# Reviewing antibody edits against a bacterial DUF86 protein

The antibody Fv covered the last helix and C-terminal tail of a bacterial DUF86 domain-containing protein, along with parts of the first helix.

Target sequence: MRRDEAYLLDILLSARRALKHVEGLSWETFETDELMQDAVMRPLEIMGEAAGHISEDFREAHPNIPWHKIIGIRNQLIHEYFRINRKTVWDTIKNDLPNLIWMIEPLVPGE

Starting heavy and light variable domains: VH: EVQLVESGGGLVQPGRSLRLSCAASGFTFSKFQMHWVRQAPGKGLEWVSGIATDELLTGYADSVKGRFTISRDNAKNSLYLQMNSLRAEDTALYYCAKGISLSISSTESDDVWGQGTMVTVSS VL: DIQMTQSPSSVSASVGDRVTITCRATQGISSFLAWYQQKPGKAPKLLIYAASKLQSGVPSRFSGSGSGTDFTLTISSLQPEDFATYYCQQYFQRPNTFGGGTKVEIK

Predicted starting complex, target first:
């Protein structure tokens, strides 16, 4: 239980970091900015890894959080296909992470 | 004692601005999402705006988007709503509300609302 | 935006009656639904969160059910202090829209 809260906090902090890195960017700018592309990889990997450690009991109690999608983001980053999948990574950050942060914040201590 | 106290309401003409404040005490303000909810006289509740714990993520009702700005100062335990270009339909009692915590470790999970501050927009 | 349609808009009931209030979302909100009670001149009070979980200090005669788009608040045996207006709210996404309210009145 307290172990799950530590991983939820990791998910929250890493999601915030990824979203902050792209703050104010357009897709067109992100698409060609290899430094920024690299900057979001580590936070997203941490997020996915932390989500993978959440207990099954907790995940089953919170089916409204898209656990599979969050865990699976790591596969988009680790594989050779990242350059092909840049738009998918961008869309995940811009479209999914804000709602994830909103859903997770009530479940963890603030920091 | 856990409290939220709104202030800054009043009578204003259409097109003018007001800034609402909400002072929080008795809980760790920085740990919670905060919201503004309004209620026109004799009408239902309308969610107006919300803000995440770190000020970066905000949300607005369509009816106020572009005119209202939510902000917070975690060091002062204060929530704000800047209301520009006020319209008659903005007339309402404005509540400040604490988001609830669902954390197993939380000792501050209570639902908390202020008493509201009245905004009347009339010529 | 997700609109919440609440019905009925009012109900007249006697002490001891079972009261059922429904709330429908225009798109799926999973279980991200709350129910509030509001008495005249007072701020709203949270009753139910996560569609079915009872807030601390709320009597067990209140219950919530549903998921997805259709939700129900039930008061199993109405008490004098339960005459109030009830609101649902989705918090699946912003804006966190409320239903129009259901006024429960003494018959």
């Amino acid at each position: 239980m307290r172990r799950d809260e530590a991983y939820l906090l990791d998910i929250l902090l890493s999601a915030r970091r990824a979203l902050k890195h792209v703050e104010g960017l357009s897709w067109e700018t992100f698409e060609t900015d290899e430094l920024m592309q690299d900057a979001v990889m580590r936070p997203l990997e941490i997020m996915g890894e932390a989500a993978g450690h959440i207990s099954e009991d907790f995940r089953e109690a919170h089916p409204n959080i898209p656990w599979h999608k969050i865990i699976g983001i790591r596969n988009q980053l680790i594989h050779e296909y990242f350059r092909i999948n840049r738009k998918t990574v961008w869309d995940t950050i811009k479209n999914d992470l804000p709602n994830l942060i909103w859903m997770i914040e009530p479940l963890v201590p603030g920091e | 004692e856990v409290q939220l106290v709104e202030s800054g309401g009043g009578l204003v003409q259409p097109g003018r601005s007001l800034r609402l404040s909400c002072a929080a005490s008795g809980f760790t303000f920085s740990k919670f999402q905060m919201h503004w909810v309004r209620q026109a006289p004799g009408k239902g509740l309308e969610w107006v705006s919300g803000i995440a714990t770190d000020e970066l993520l905000t949300g607005y009702a369509d009816s106020v988007k572009g005119r209202f700005t939510i902000s917070r100062d975690n060091a002062k335990n204060s929530l704000y709503l800047q209301m520009n270009s006020l319209r008659a339909e903005d007339t309402a009692l404005y509540y400040c509300a604490k988001g609830i915590s669902l954390s197993i470790s939380s000792t501050e999970s209570d639902d908390v609302w202020g008493q509201g501050t009245m905004v009347t927009v009339s010529s | 935006d997700i609109q919440m349609t609440q019905s009925p808009s009012s109900v007249s009931a006697s002490v001891g009656d079972r009261v059922t209030i429904t709330c429908r979302a225009t798109q799926g909100i999973s279980s991200f639904l709350a129910w509030y009670q509001q008495k005249p001149g007072k701020a709203p009070k949270l009753l139910i969160y996560a569609a079915s979980k009872l807030q601390s200090g709320v009597p067990s005669r209140f219950s919530g059910s549903g998921s997805g788009t259709d939700f129900t608040l039930t008061i199993s045996s109405l008490q004098p202090e339960d005459f109030a207006t009830y609101y649902c709210q989705q918090y699946f996404q912003r804006p966190n829209t409320f239903g129009g309210g259901t006024k429960v009145e003494i018959k």

Numbering runs sequentially along each chain, without an antibody scheme. Binder residues are labelled heavy or light, and all others belong to the target. Structures and binding effects alike were model predictions, with nothing measured. Each step edited the baseline, the best design up to that point.

## Step 1: heavy K31D/light N96F

The heavy K31D/light N96F variant lost much of its predicted affinity. Heavy Lys31 had rested on Gly110, while light Asn96 grazed Trp102. The variant could not be placed reliably, so its contacts offered no explanation.

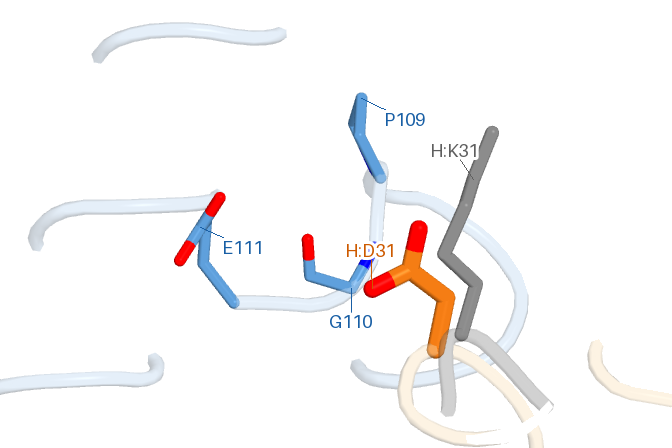
Heavy K31D near Pro109, Gly110 and Glu111, overlaid on the earlier pose, with the old side chain gray, the new orange and target residues blue. Each close-up shows one of several predicted models, with close polar atoms joined by dashes; some don't hold up in repeat predictions, and the text doesn't count them.

## Step 2: heavy K31N/I104K

Adding heavy K31N/I104K made modelled binding much tighter, and both edits entered the baseline. Heavy Asn31, in CDR-H1, kept the Gly110 contact and added a hydrogen bond to the Glu111 backbone. In CDR-H3, heavy Lys104 gave up isoleucine's packing on Met1 but retained the backbone bond to Glu5. Either edit could have driven the gain.

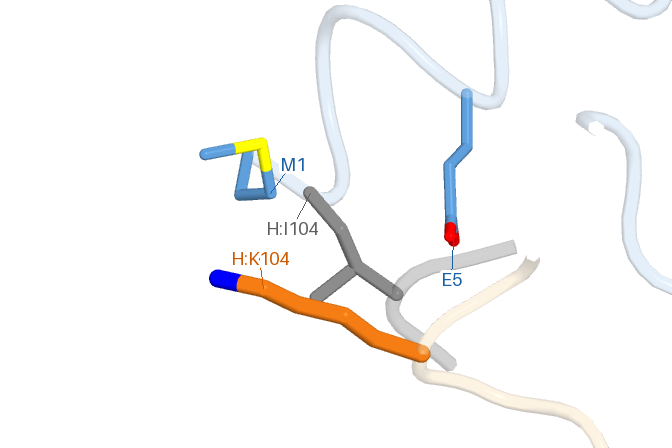
Heavy I104K with Met1 and Glu5.

## Step 3: heavy I51V/S105W

The computed effect of heavy I51V/S105W was a large reduction in binding. Heavy position 51 only brushed Trp102 either way. Heavy Ser105 had bonded to Glu5 and touched Pro109, whereas tryptophan lay against Arg2 and Glu5. Its bulk may have disturbed the fit, since heavy Asn31, Asp54 and Lys104 also lost polar contacts.

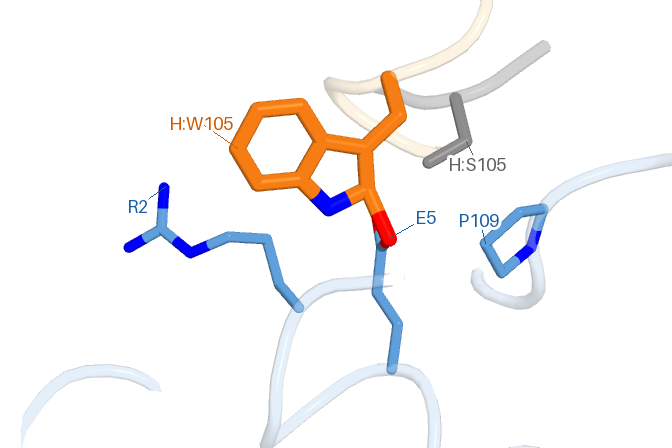
Heavy S105W with Arg2, Glu5 and Pro109.

## Step 4: heavy T53R/light R94K

Per the model, binding moved upward after heavy T53R/light R94K, and the pair was kept. Heavy Arg53, in CDR-H2, traded threonine's hydrogen bond to Arg16 for an unfavorable like-charge approach. However, it reached the backbones of Glu105, Val108 and Pro109 and formed a salt bridge with Glu111, plausibly securing the tail. Light Lys94 stayed on Trp102 but lost arginine's bond to Asn99.

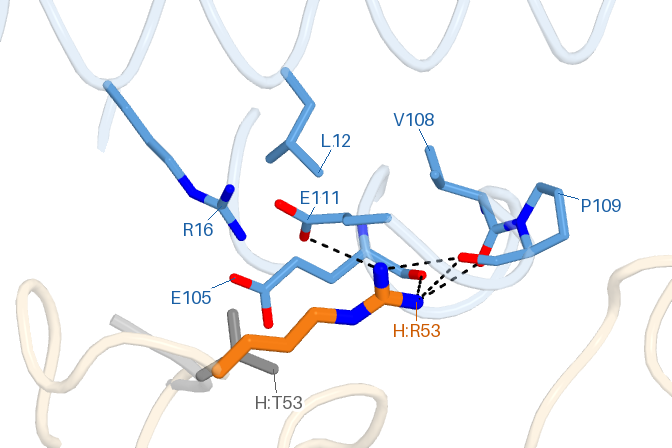
Heavy T53R among Leu12, Arg16, Glu105, Val108, Pro109 and Glu111.

## Step 5: heavy N31E/light S31R

The binder bearing heavy N31E/light S31R was predicted to engage far less tightly than the baseline. Heavy Glu31 still touched Gly110 but lost the bond to Glu111, whose charge may have repelled it. Light Ser31 had grazed Ala61, and arginine found no stable partner. The pose also shifted.

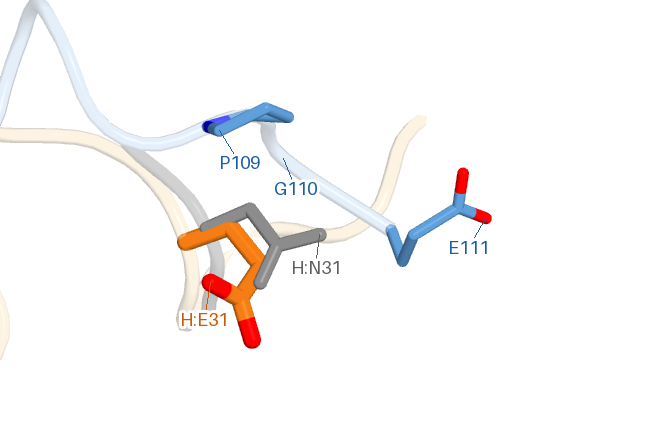
Heavy N31E beside Pro109, Gly110 and Glu111.

## Step 6: heavy L56V/light G28I

With heavy L56V/light G28I, expected binding went down. Heavy Leu56 had packed against Arg16, Leu19 and Lys20. Valine, probably too short for that patch, only skimmed Glu23. Light Ile28 lost glycine's marginal contact with Asn64.

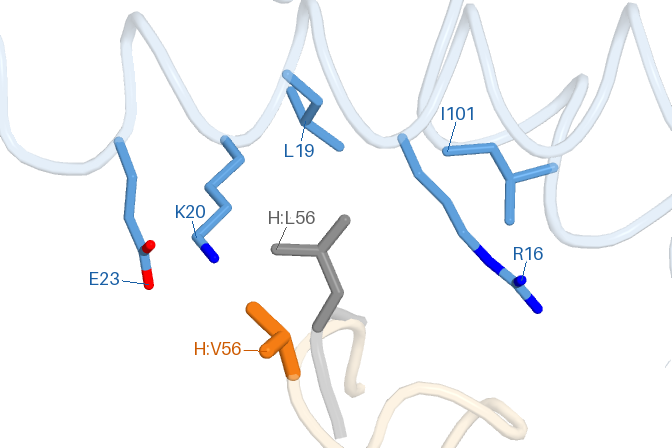
Heavy L56V with Arg16, Leu19, Lys20, Glu23 and Ile101.

## Step 7: heavy I100D/S105G

The heavy I100D/S105G variant lost predicted affinity sharply and had no dependable pose. Heavy Ile100 had lain at the edge of Pro106, and heavy Ser105 had contacted Glu5 and Pro109. Added charge or extra flexibility might have unsettled CDR-H3.

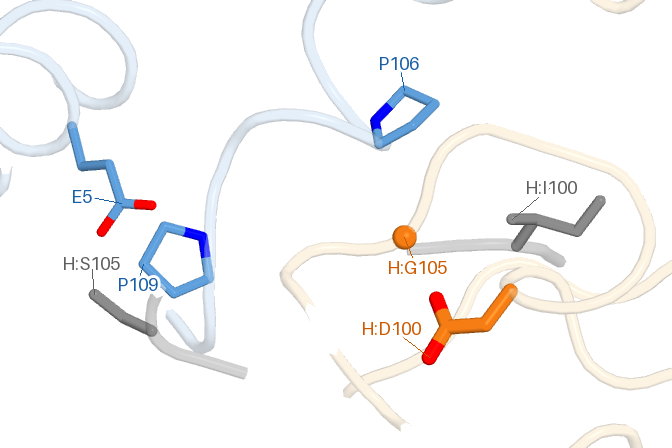
Heavy I100D/S105G overlaid on the earlier pose, with Glu5, Pro106 and Pro109.

## Step 8: heavy I100T/light F92M

Adding heavy I100T/light F92M made little difference to modelled binding, and the baseline stood. Heavy Thr100 grazed Pro106 as isoleucine had. Light Met92 surrendered most of phenylalanine's packing on Asn64 and Met103, suggesting the ring was dispensable. Heavy Leu57 gained contact with Trp102, perhaps compensating.

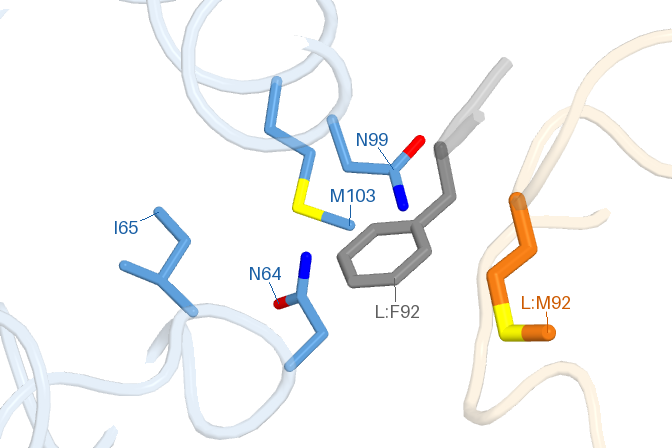
Light F92M with Asn64, Ile65, Asn99 and Met103.

## Step 9: heavy R53V/light F32I

The computed effect of heavy R53V/light F32I was a steep decline in binding. Heavy Val53 packed on Arg16 and Glu105 and kept its backbone bond to Glu105, but could not replace arginine's bonds to the tail. Light Ile32 touched Asn64 in place of His62, Met103 and Leu107. Both losses may have mattered.

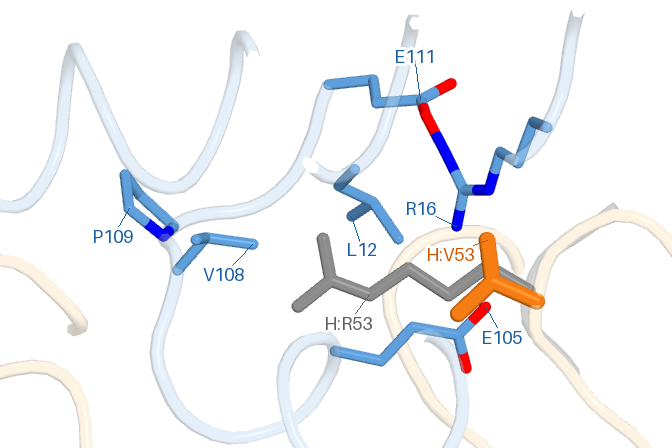
Heavy R53V among Leu12, Arg16, Glu105, Val108, Pro109 and Glu111.

## Step 10: heavy Q33Y/S101M

Per the model, binding fell far below the baseline after heavy Q33Y/S101M, and no reliable pose emerged. Heavy Gln33 had bonded to Glu105 and the Trp102 backbone while packing on both and on Pro106. Heavy Ser101 had only brushed Pro106. Two larger side chains may have crowded this central site.

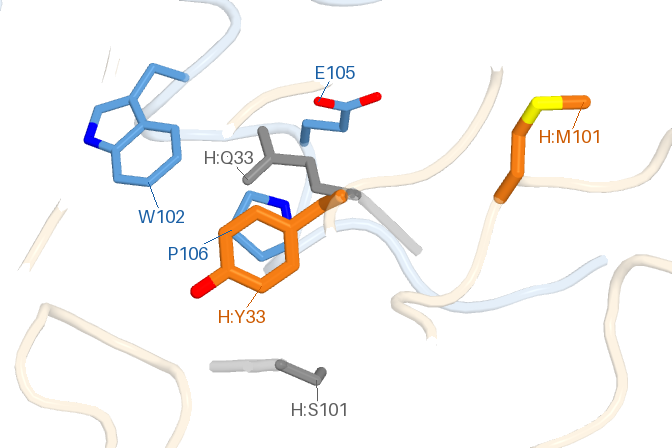
Heavy Q33Y/S101M with Trp102, Glu105 and Pro106.

## Step 11: heavy N31S/S105N

The binder bearing heavy N31S/S105N was expected to engage less tightly. Heavy Ser31 lost the Glu111 backbone bond and only grazed the tail. Heavy Asn105 lost serine's Glu5 bond and Pro109 packing. Staying polar did not preserve either set of contacts.

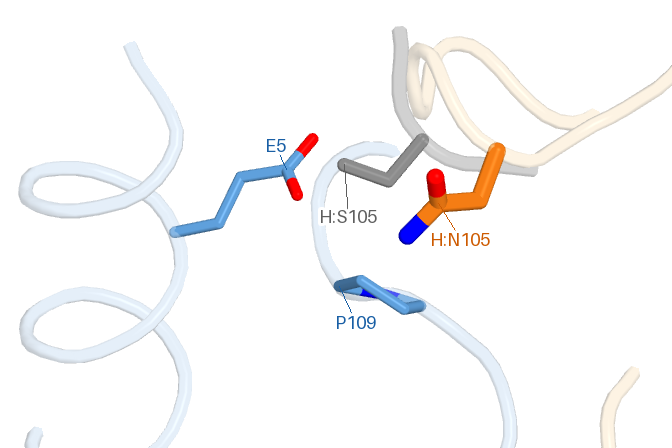
Heavy S105N with Glu5 and Pro109.

## Step 12: heavy D54E/light F92N

With heavy D54E/light F92N, predicted binding went up, giving a new baseline. Heavy Glu54, one methylene longer than aspartate, kept the Arg16 salt bridge and added another to Lys20. Its like-charge neighbor changed from Glu105 to Glu111. Light Asn92 only skimmed Asn64, Asn99 and Met103, so the extra bridge seemed the likelier benefit, though it was never tested alone.

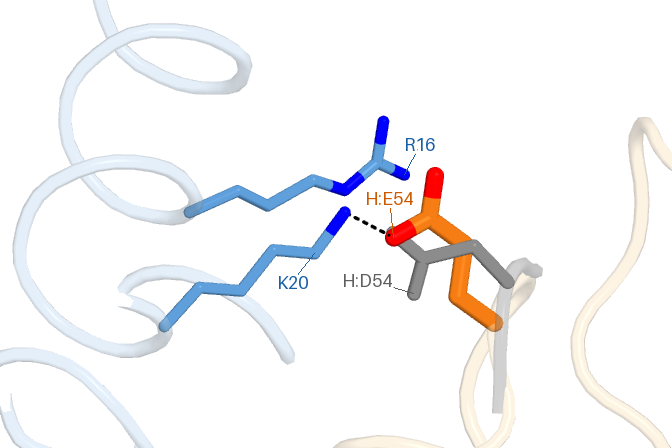
Heavy D54E with Arg16 and Lys20.

## Step 13: heavy G59Y/S101L

The heavy G59Y/S101L variant lost a great deal of modelled affinity, although both residues gained contacts over their marginal predecessors. Heavy Tyr59 packed on Pro98 and Trp102 and bonded to the Pro98 backbone, while heavy Leu101 pressed on Pro106. The added bulk may have displaced neighbors: heavy Leu56 lost Lys20, heavy Leu57 lost Trp102, and heavy Ser105 lost its Glu5 bond.

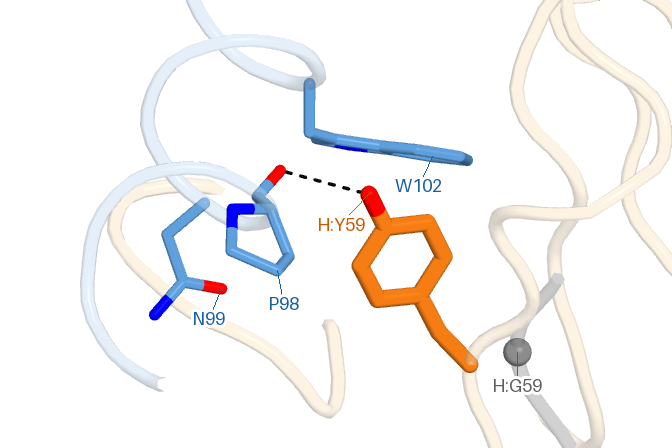
Heavy G59Y with Pro98, Asn99 and Trp102.

## Step 14: heavy S105D/light F32Q

Adding heavy S105D/light F32Q left expected binding about the same, and neither edit was kept. Light Gln32 packed on Asn64 as phenylalanine had. Heavy Asp105 made no lasting target contact, so serine's hold on Glu5 and Pro109 appeared nonessential here.

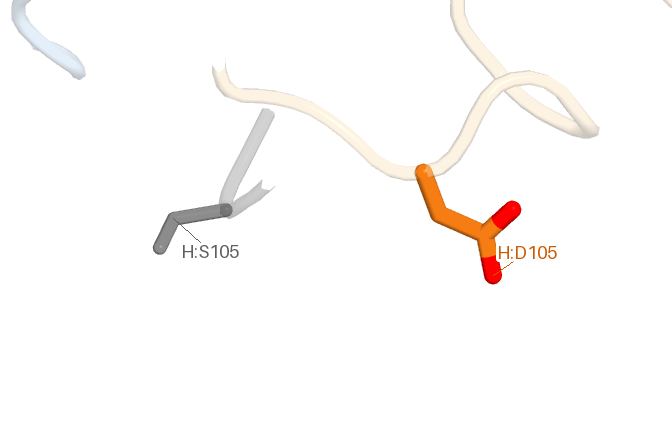
Heavy S105D with the old binder overlaid on the new pose and no target residue near enough to draw.

## Step 15: heavy R53Q/S106P

The computed effect of heavy R53Q/S106P was a large drop in binding, with a shifted pose. Heavy Gln53 merely grazed Glu105, losing arginine's backbone bonds and Glu111 salt bridge. Heavy Pro106 lost serine's faint touch on Pro109 and may have reshaped CDR-H3, as heavy Ser103 and Ser105 both released Glu5.

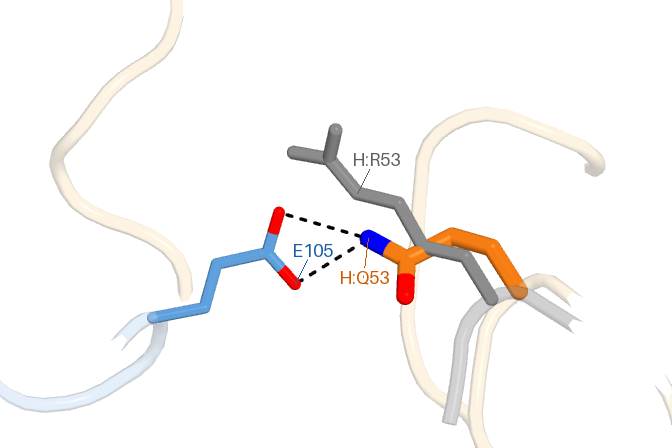
Heavy R53Q beside Glu105, with the old binder overlaid on the new pose.

## Step 16: heavy N31K/K104I

Per the model, binding moved downward after heavy N31K/K104I, which reversed step 2. Before and after, heavy position 31 only brushed the tail and heavy position 104 only brushed Glu5. These contacts explained little, though heavy Glu54 lost its Arg16 salt bridge.

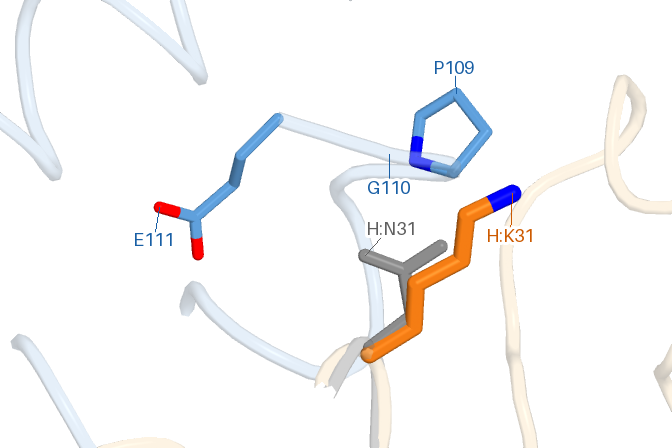
Heavy N31K beside Pro109, Gly110 and Glu111.

## What the predictions favored on this target

The best design came from step 12 and carried heavy K31N/T53R/D54E/I104K and light F92N/R94K. Its modelled interface was confident, and its predicted binding was far stronger than at the start.

Final sequences: VH: EVQLVESGGGLVQPGRSLRLSCAASGFTFSNFQMHWVRQAPGKGLEWVSGIAREELLTGYADSVKGRFTISRDNAKNSLYLQMNSLRAEDTALYYCAKGISLSKSSTESDDVWGQGTMVTVSS VL: DIQMTQSPSSVSASVGDRVTITCRATQGISSFLAWYQQKPGKAPKLLIYAASKLQSGVPSRFSGSGSGTDFTLTISSLQPEDFATYYCQQYNQKPNTFGGGTKVEIK

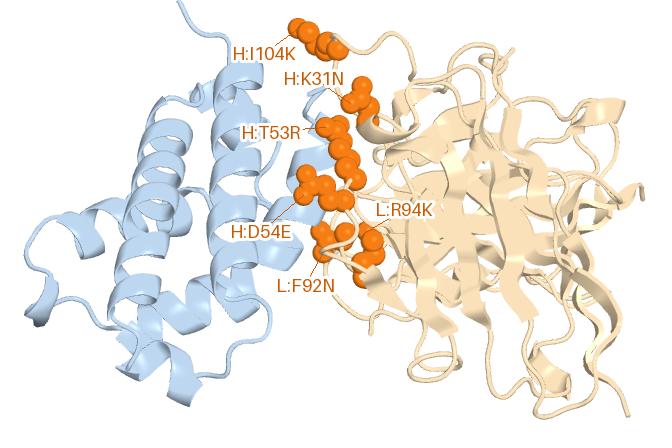
The final complex, with the target pale blue, the binder pale orange and changed side chains as orange spheres.

Because edits came in pairs, single-position preferences remained inferences. The predictions favored keeping the core on the last helix: the amide of heavy Gln33 at Trp102 and Glu105, with heavy Ala52, heavy Leu57 and light Lys94 packed around Trp102. Heavy Leu102 and Ser103 paired their backbones with Pro106, and the latter's hydroxyl bonded to Glu5.

Beside that core, they favored a long, positive hydrogen-bond donor at heavy 53 for the acidic tail, a long acid at heavy 54 for Arg16 and Lys20, and leucine's nonpolar reach at heavy 56. The heavy Asn31/Lys104 pair was preferred despite its faint final contacts. Light positions 32 and 92 did not appear to need aromatic rings.

The changes to avoid, on these predictions, were acids at heavy 31, bulkier residues at heavy 33, 59, 101 or 105, and shorter ones at heavy 53 or 56. Aspartate at heavy 100 with glycine at heavy 105, and proline at heavy 106, were also suspect. Extra contacts did not pay when established ones were lost alongside them.